# Replacements in a minibinder against a Paenibacillaceae helix-turn-helix protein

The starting design is a helical minibinder of 67 residues that lies against a mostly helical surface of its target, a helix-turn-helix domain-containing protein from Paenibacillaceae. All structures here are predicted, and every statement about binding is inferred from them rather than measured.

Target sequence: MTKKLGQDFVEFMEEANQIPEVKEYLTSFSVVIGDLVMARRLQLGWTQKQLAERADTTQARISQIEAAHEGVKMGTINKVFKALGLSNINPEYREDAAGKQFIGI

Starting design: MKPEYPFKEILEGVLYLKFLKKLVPNDSKRAEELKEKGIEWFEKKFGPDNPYLQEVLEMIKKHKEKQ

Modelled complex:
């Protein structure tokens, strides 16, 4: 086993991005949101039912969010992230898409 | 997955699972190689008895039985 777990992940994702249907799926916003919800829930040690109770929603709705099903209302997503303790979001944008100057004196 | 892992590592694990599930119906040589590699990584990181990994392995088994 290599000690470079983060490097193994990067190599895996690079190879995966060469498969077009996988690349489109993994970069969709709904998939990213579902992954964040599942990972935080697992970090807290909660079941989907426990998260649903805290977020005032149903286990079926949590399952839909985590599976990236379309049609989940933003209001539900807001309640879920509140229950998960989201305090801030730090988005990252590609620099070439933003047209920003680089700070390279 | 156990709560003692940092969030980033749990998220990487979730991404691996989602990716592996997406690849299950893809029988190409590249997809098979990626599935094998992703399964190996997950087992090394989270153990072979992880229930989410076992779910993926069962999906792969069922897919092969339909061939």
């Amino acid at each position: 086993m290599t000690k470079k777990l983060g490097q193994d992940f990067v190599e895996f994702m690079e190879e995966a991005n060469q498969i077009p249907e996988v690349k489109e799926y993994l970069t969709s916003f709904s998939v990213v949101i579902g992954d964040l919800v599942m990972a935080r829930r697992l970090q807290l040690g909660w079941t989907q039912k426990q998260l649903a109770e805290r977020a005032d929603t149903t286990q079926a709705r949590i399952s839909q969010i985590e599976a990236a099903h379309e049609g989940v209302k933003m209001g539900t997503i807001n309640k879920v992230f509140k229950a998960l303790g989201l305090s801030n979001i730090n988005p990252e944008y590609r620099e070439d898409a933003a047209g920003k100057q680089f700070i390279g004196i | 997955m156990k709560p003692e892992y940092p969030f980033k590592e749990i998220l990487e694990g979730v991404l691996y699972l989602k990716f592996l599930k997406k690849l299950v119906p893809n029988d190409s040589k590249r997809a098979e190689e990626l599935k094998e590699k992703g399964i190996e990584w997950f087992e090394k990181k989270f153990g072979p008895d992880n229930p989410y990994l076992q779910e993926v392995l069962e999906m792969i088994k069922k897919h092969k039985e339909k061939q």

The binder's first helix supplies most of the interface. Its F7, I10, L11 and V14 lie along the target helix that includes D35 to Q43, while its later turns meet target F9, F12, V22 and Y25. The second helix contacts the target between L5 and I19, and the third places Y52 against target M38 and L42. Each step makes one replacement in the parent sequence, the best binder so far, and is judged against it.

## Step 1: F7->N

Binder F7, which rests against target L36, A39, R40 and Q43, becomes a small, polar N. The replacement is predicted to destabilize the complex greatly. No reliable pose emerges, probably because an amide cannot cover the largely nonpolar surface beneath the ring.

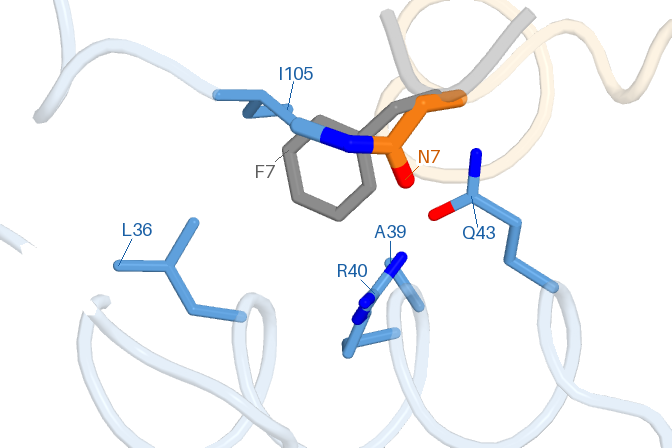
F7->N beside target L36, A39, R40 and Q43, with the old side chain gray, the new one orange and target residues blue. Throughout, dashed lines are the polar contacts of just the one model drawn; the text follows the consensus of the predictions, so the two can differ.

## Step 2: E12->I

In the first helix, E12 leans on target F9 and is exchanged for the branched, hydrophobic I. The prediction is a less stable complex, so E12 stays. The variant cannot be placed with confidence, and contacts therefore offer no explanation.

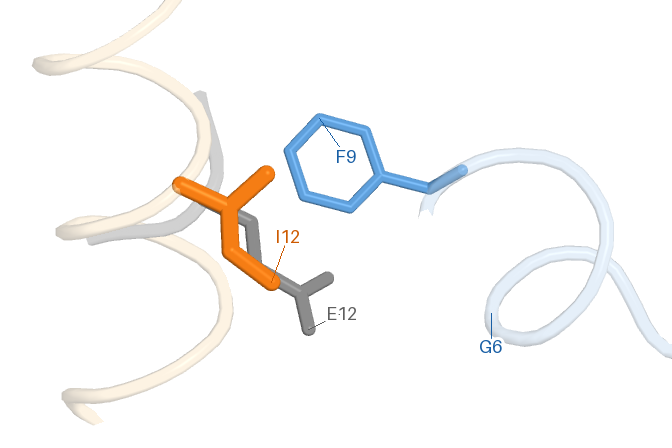
E12->I with target G6 and F9.

## Step 3: K37->Y

K37, on the second helix, forms a salt bridge with target E15. With Y in its place, predicted stability is essentially unchanged, and the parent sequence is retained. The ring meets target L5 and F12, the residue hydrogen-bonds to the backbone of target Q7, and binder R30 now pairs with target E15. These gains plausibly offset the lost bridge.

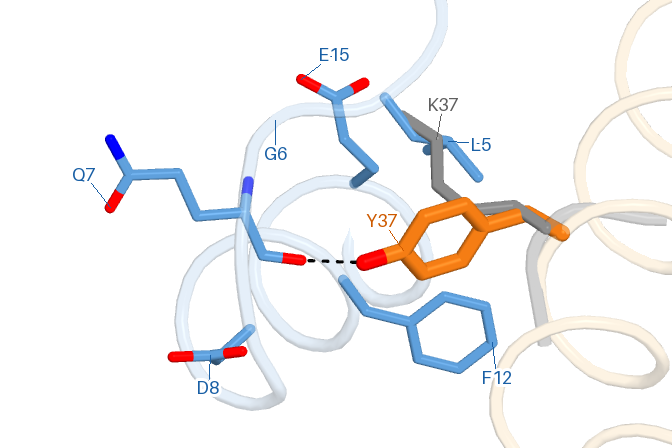
K37->Y among target L5, Q7, F12 and E15.

## Step 4: K18->R

K18 in the first helix makes a salt bridge with target D35 and a hydrogen bond to the backbone of target E66. Changing it to R is predicted to stabilize the complex greatly, and the variant becomes the parent sequence. R18 keeps both interactions, adds a hydrogen bond to target Y25, and lies against target Y25, L26, V31 and D35. Its longer reach and flat guanidinium group likely let it engage several neighbors while preserving the positive charge.

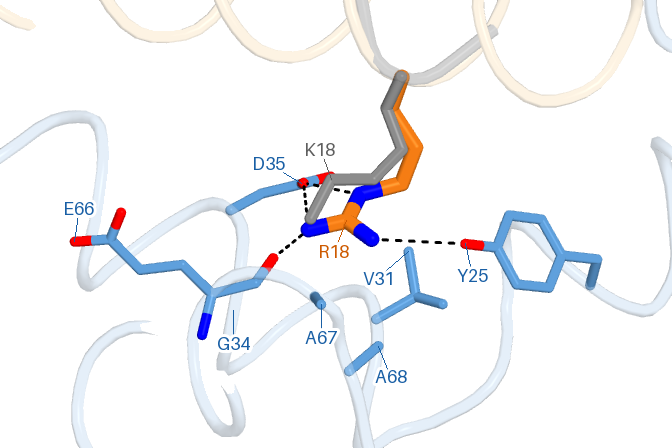
K18->R with target Y25, V31, D35 and E66.

## Step 5: V14->K

The compact V14, seated against target D35, M38 and A39, gives way to a long, charged K. A large destabilization is predicted, and V14 is kept. The variant has no dependable pose. Although target D35 offers an opposite charge, the site is probably too tight and nonpolar for K.

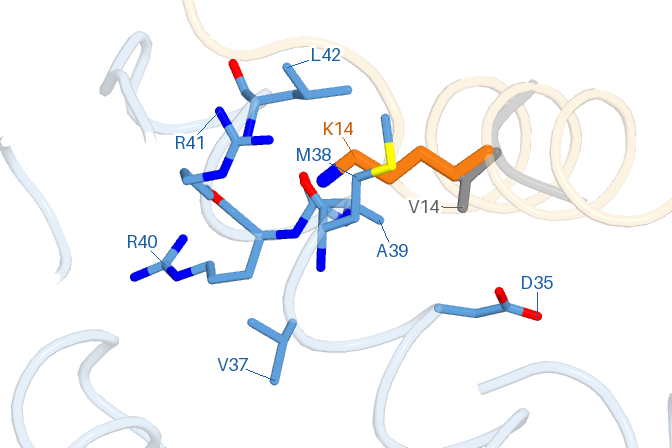
V14->K laid onto the parent's pose, near target D35, M38 and A39.

## Step 6: P3->T

P3, in the binder's opening loop, only grazes target Q43. Replacing it with T is predicted to leave the complex about as stable as before, and the change is not adopted. T3 sits more fully against target Q43, but this peripheral contact seems to add little.

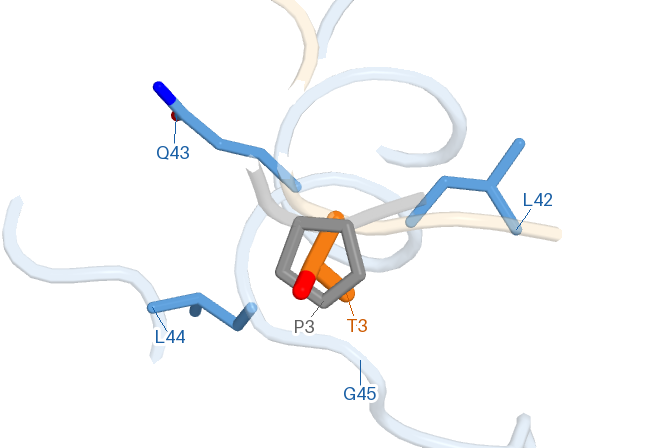
P3->T near target L42 and Q43.

## Step 7: R18->E

This replacement reverses the charge of R18, which pairs with target D35 and hydrogen-bonds to target Y25 and the E66 backbone. It is predicted to destabilize the complex severely and is discarded. No trustworthy arrangement results. A carboxylate would likely repel target D35, and it cannot donate the hydrogen bonds that R does.

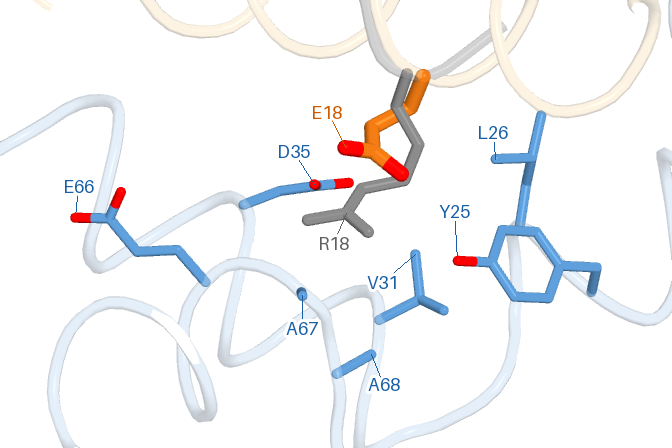
R18->E with target Y25, L26, V31, D35 and E66.

## Step 8: K37->N

Binder K37, the salt-bridge partner of target E15, is shortened to a neutral N. The complex is predicted to be destabilized, so K37 remains. N37 makes no lasting contact and the pose shifts, separating binder L15 from target D35, binder Y16 from target F9, and binder L34 from target I19. Since Y is tolerated here, reaching the target may matter more than carrying a charge.

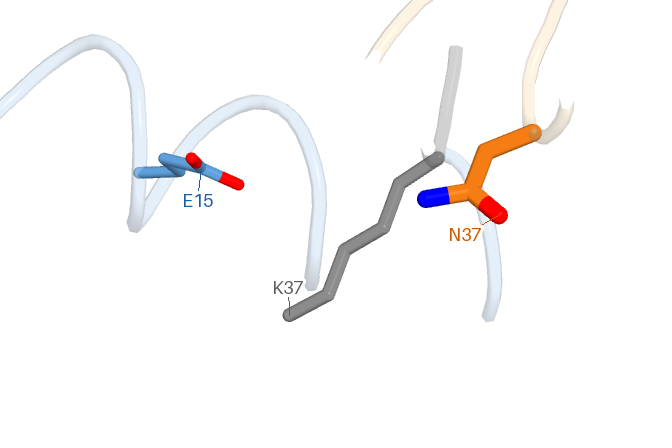
K37->N and target E15.

## Step 9: F7->S

A small hydroxyl-bearing S takes the place of F7 against target L36, A39, R40 and Q43. Predicted stability falls sharply, and the parent sequence stands. As in step 1, the binder finds no convincing pose, suggesting that this patch needs a large nonpolar side chain.

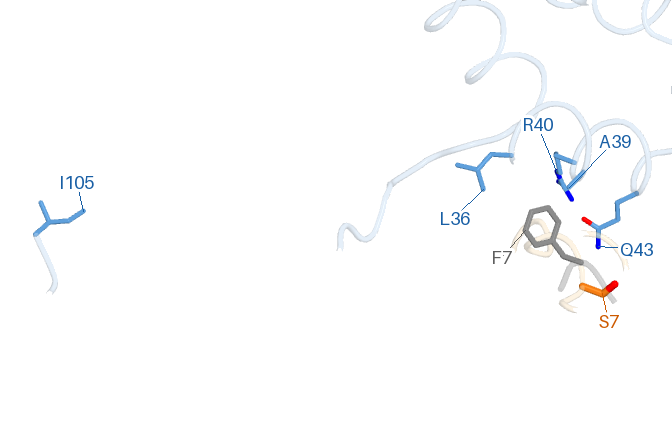
F7->S beside target L36, A39, R40 and Q43.

## Step 10: I10->N

One helical turn beyond binder F7, I10 contacts target A39, L42 and Q43. Substituting N, similar in size but polar, is predicted to destabilize the complex strongly, and I10 is retained. The pose is uncertain, but burying an amide against target A39 and L42 would probably cost hydration with little return.

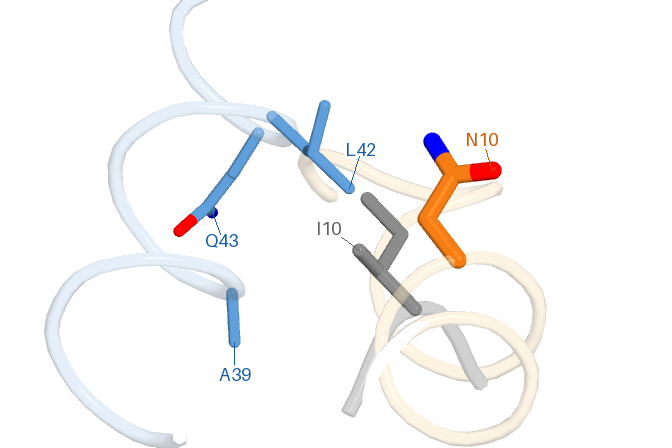
I10->N facing target A39, L42 and Q43.

## Step 11: F7->N

The replacement from step 1 is now made in the parent sequence carrying R18, again removing the ring from target L36, A39, R40 and Q43. Heavy destabilization is predicted, and the variant is dropped. N7 merely brushes target Q43. Binder R18 apparently cannot compensate for the packing lost at this end of the helix.

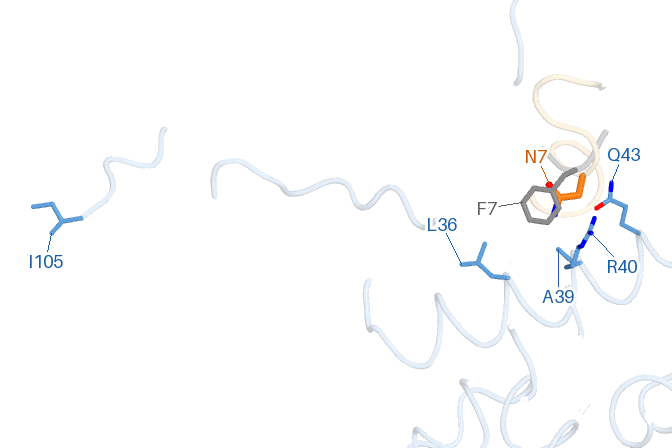
F7->N with target L36, A39, R40 and Q43.

## Step 12: Y16->V

Y16 in the first helix lies against target F9 and F12 and is reduced to V. This is predicted to stabilize the complex, and V16 joins R18 in the parent sequence. V16 still touches both rings. Binder K37 gains contact with target F12 and binder W41 with target F9, while binder L15 loses target D35. The smaller side chain may let the second helix settle closer to the aromatic patch.

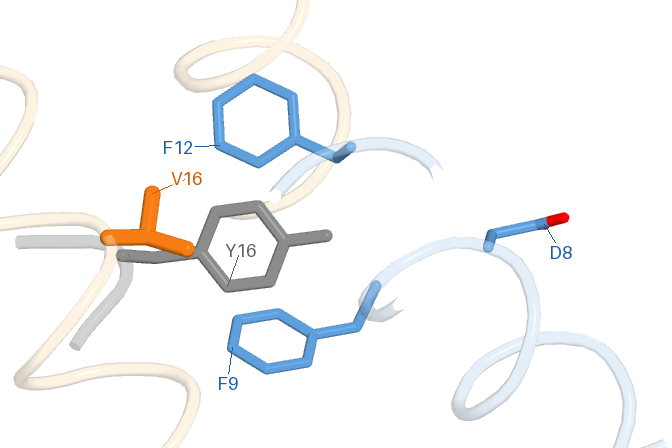
Y16->V next to target D8, F9 and F12.

## Step 13: R18->Y

An uncharged Y replaces R18, which bridges to target D35 amid target Y25, L26, V31 and E66. The complex is predicted to be far less stable, so R18 stays. Y18 contacts target Y25, V31, G34 and D35 and hydrogen-bonds to the target backbone at G34, D35 and E66, but the salt bridge is gone. Together with K and E, this suggests that the site favors positive charge, with R supplying the better fit.

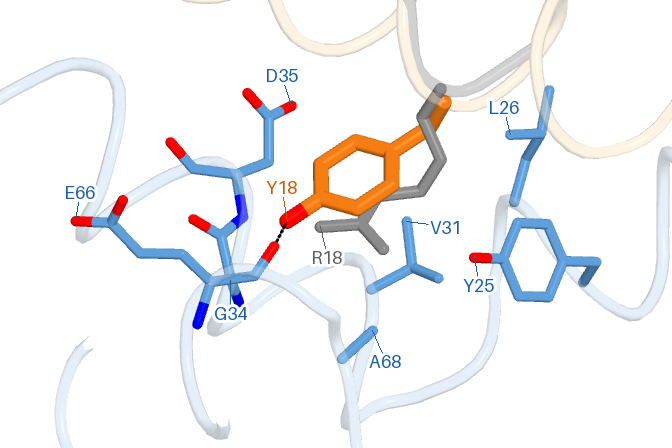
R18->Y among target Y25, V31, G34, D35 and E66.

## Step 14: I10->N

I10, against target A39, L42 and Q43, is again changed to N, now with V16 also present. The replacement is predicted to destabilize the complex greatly and is not kept. N10 touches only target A39, so the loss of hydrophobic packing against target L42 is a likely cause.

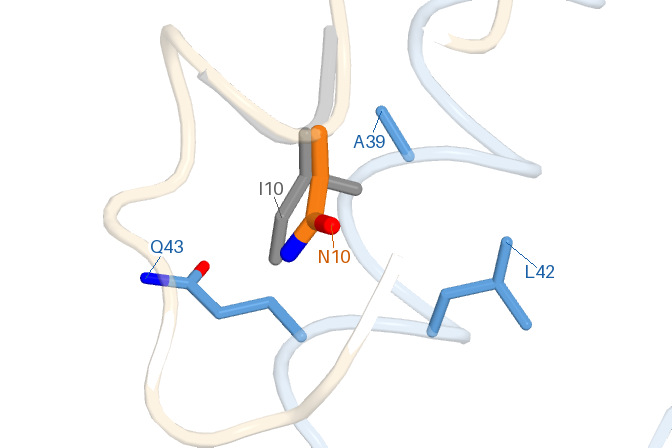
I10->N alongside target A39, L42 and Q43.

## Step 15: K22->G

Near the end of the first helix, K22 rests on target Y25, and G removes its side chain entirely. A steep loss of stability is predicted, leaving the parent sequence unchanged. G22 has no persistent contact, and binder R18 loses its packing against target D35. Both the uncovered ring and the tendency of G to loosen helices could contribute.

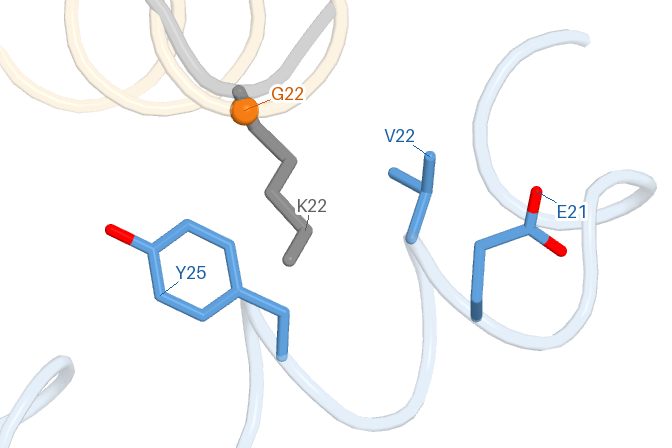
K22->G near target E21, V22 and Y25.

## Step 16: M59->E

M59, in the third helix, has no regular contact with the target and becomes an acidic E. The change is predicted neither to stabilize nor to destabilize the complex appreciably, and it is not carried forward. Binder W41 gains contact with target D8, but E59 stays clear of the interface, which probably explains the indifference.

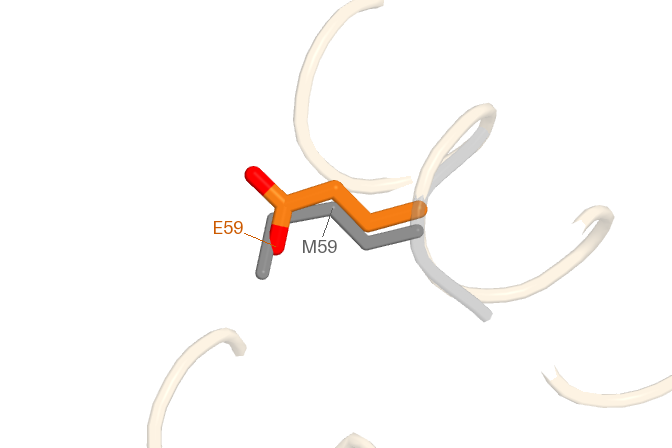
M59->E, with no target residue near enough to be drawn.

## Step 17: F19->T

F19 in the first helix spreads across target F12, A16, V22 and L26. Exchanging it for the smaller T is predicted to stabilize the complex, and this variant becomes the parent sequence. T19 retains target F12 and L26. Binder K22 gains target E21 and V22, and binder L34 trades target I19 for F12. Packing is also lost between binder L23 and target V22, and between binder R18 and target D35. Less bulk may allow neighboring side chains to seat better, although these mixed changes do not establish a cause.

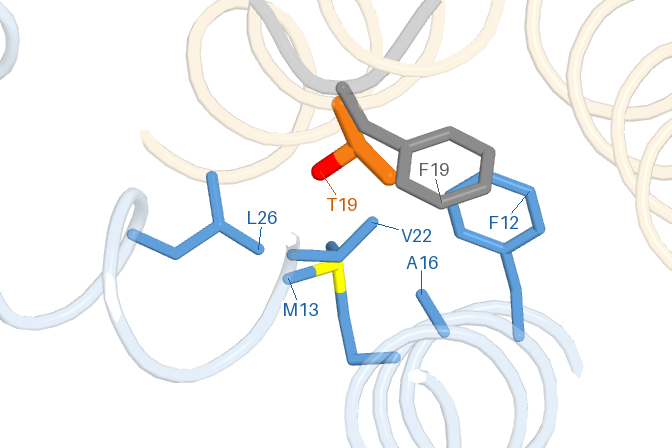
F19->T with target F12, A16, V22 and L26.

## K18->R, Y16->V and F19->T together

The best design in the series carries these three replacements. Its interface is modelled with confidence, and its complex is predicted to be far more stable than that of the starting design.

Final design: MKPEYPFKEILEGVLVLRTLKKLVPNDSKRAEELKEKGIEWFEKKFGPDNPYLQEVLEMIKKHKEKQ

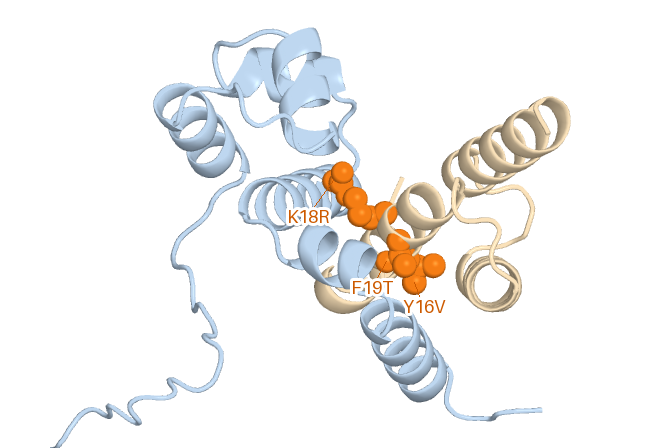
The final complex, with the target pale blue, the binder pale orange and side chains that differ from the start as orange spheres.

Against this target, the predictions favor a helix with a hydrophobic face, here binder F7, I10 and V14, laid along target D35 to Q43. Small polar residues at binder position 7, N at 10 and K at 14 are strongly disfavored. At binder position 18 they favor R, which combines a salt bridge to target D35 with hydrogen bonds and packing, well above K, E or Y.

Beside target F9, F12 and L26, the predictions prefer the compact V16 and T19 to the binder's original aromatic residues. They also favor side chains long enough to reach the target at binder positions 22 and 37: K rather than G against target Y25, and K or Y rather than N near target F12 and E15. Binder E12 is preferred to I, so extra hydrophobicity is no general remedy, while the replacements tried at the peripheral positions 3 and 59 make little predicted difference.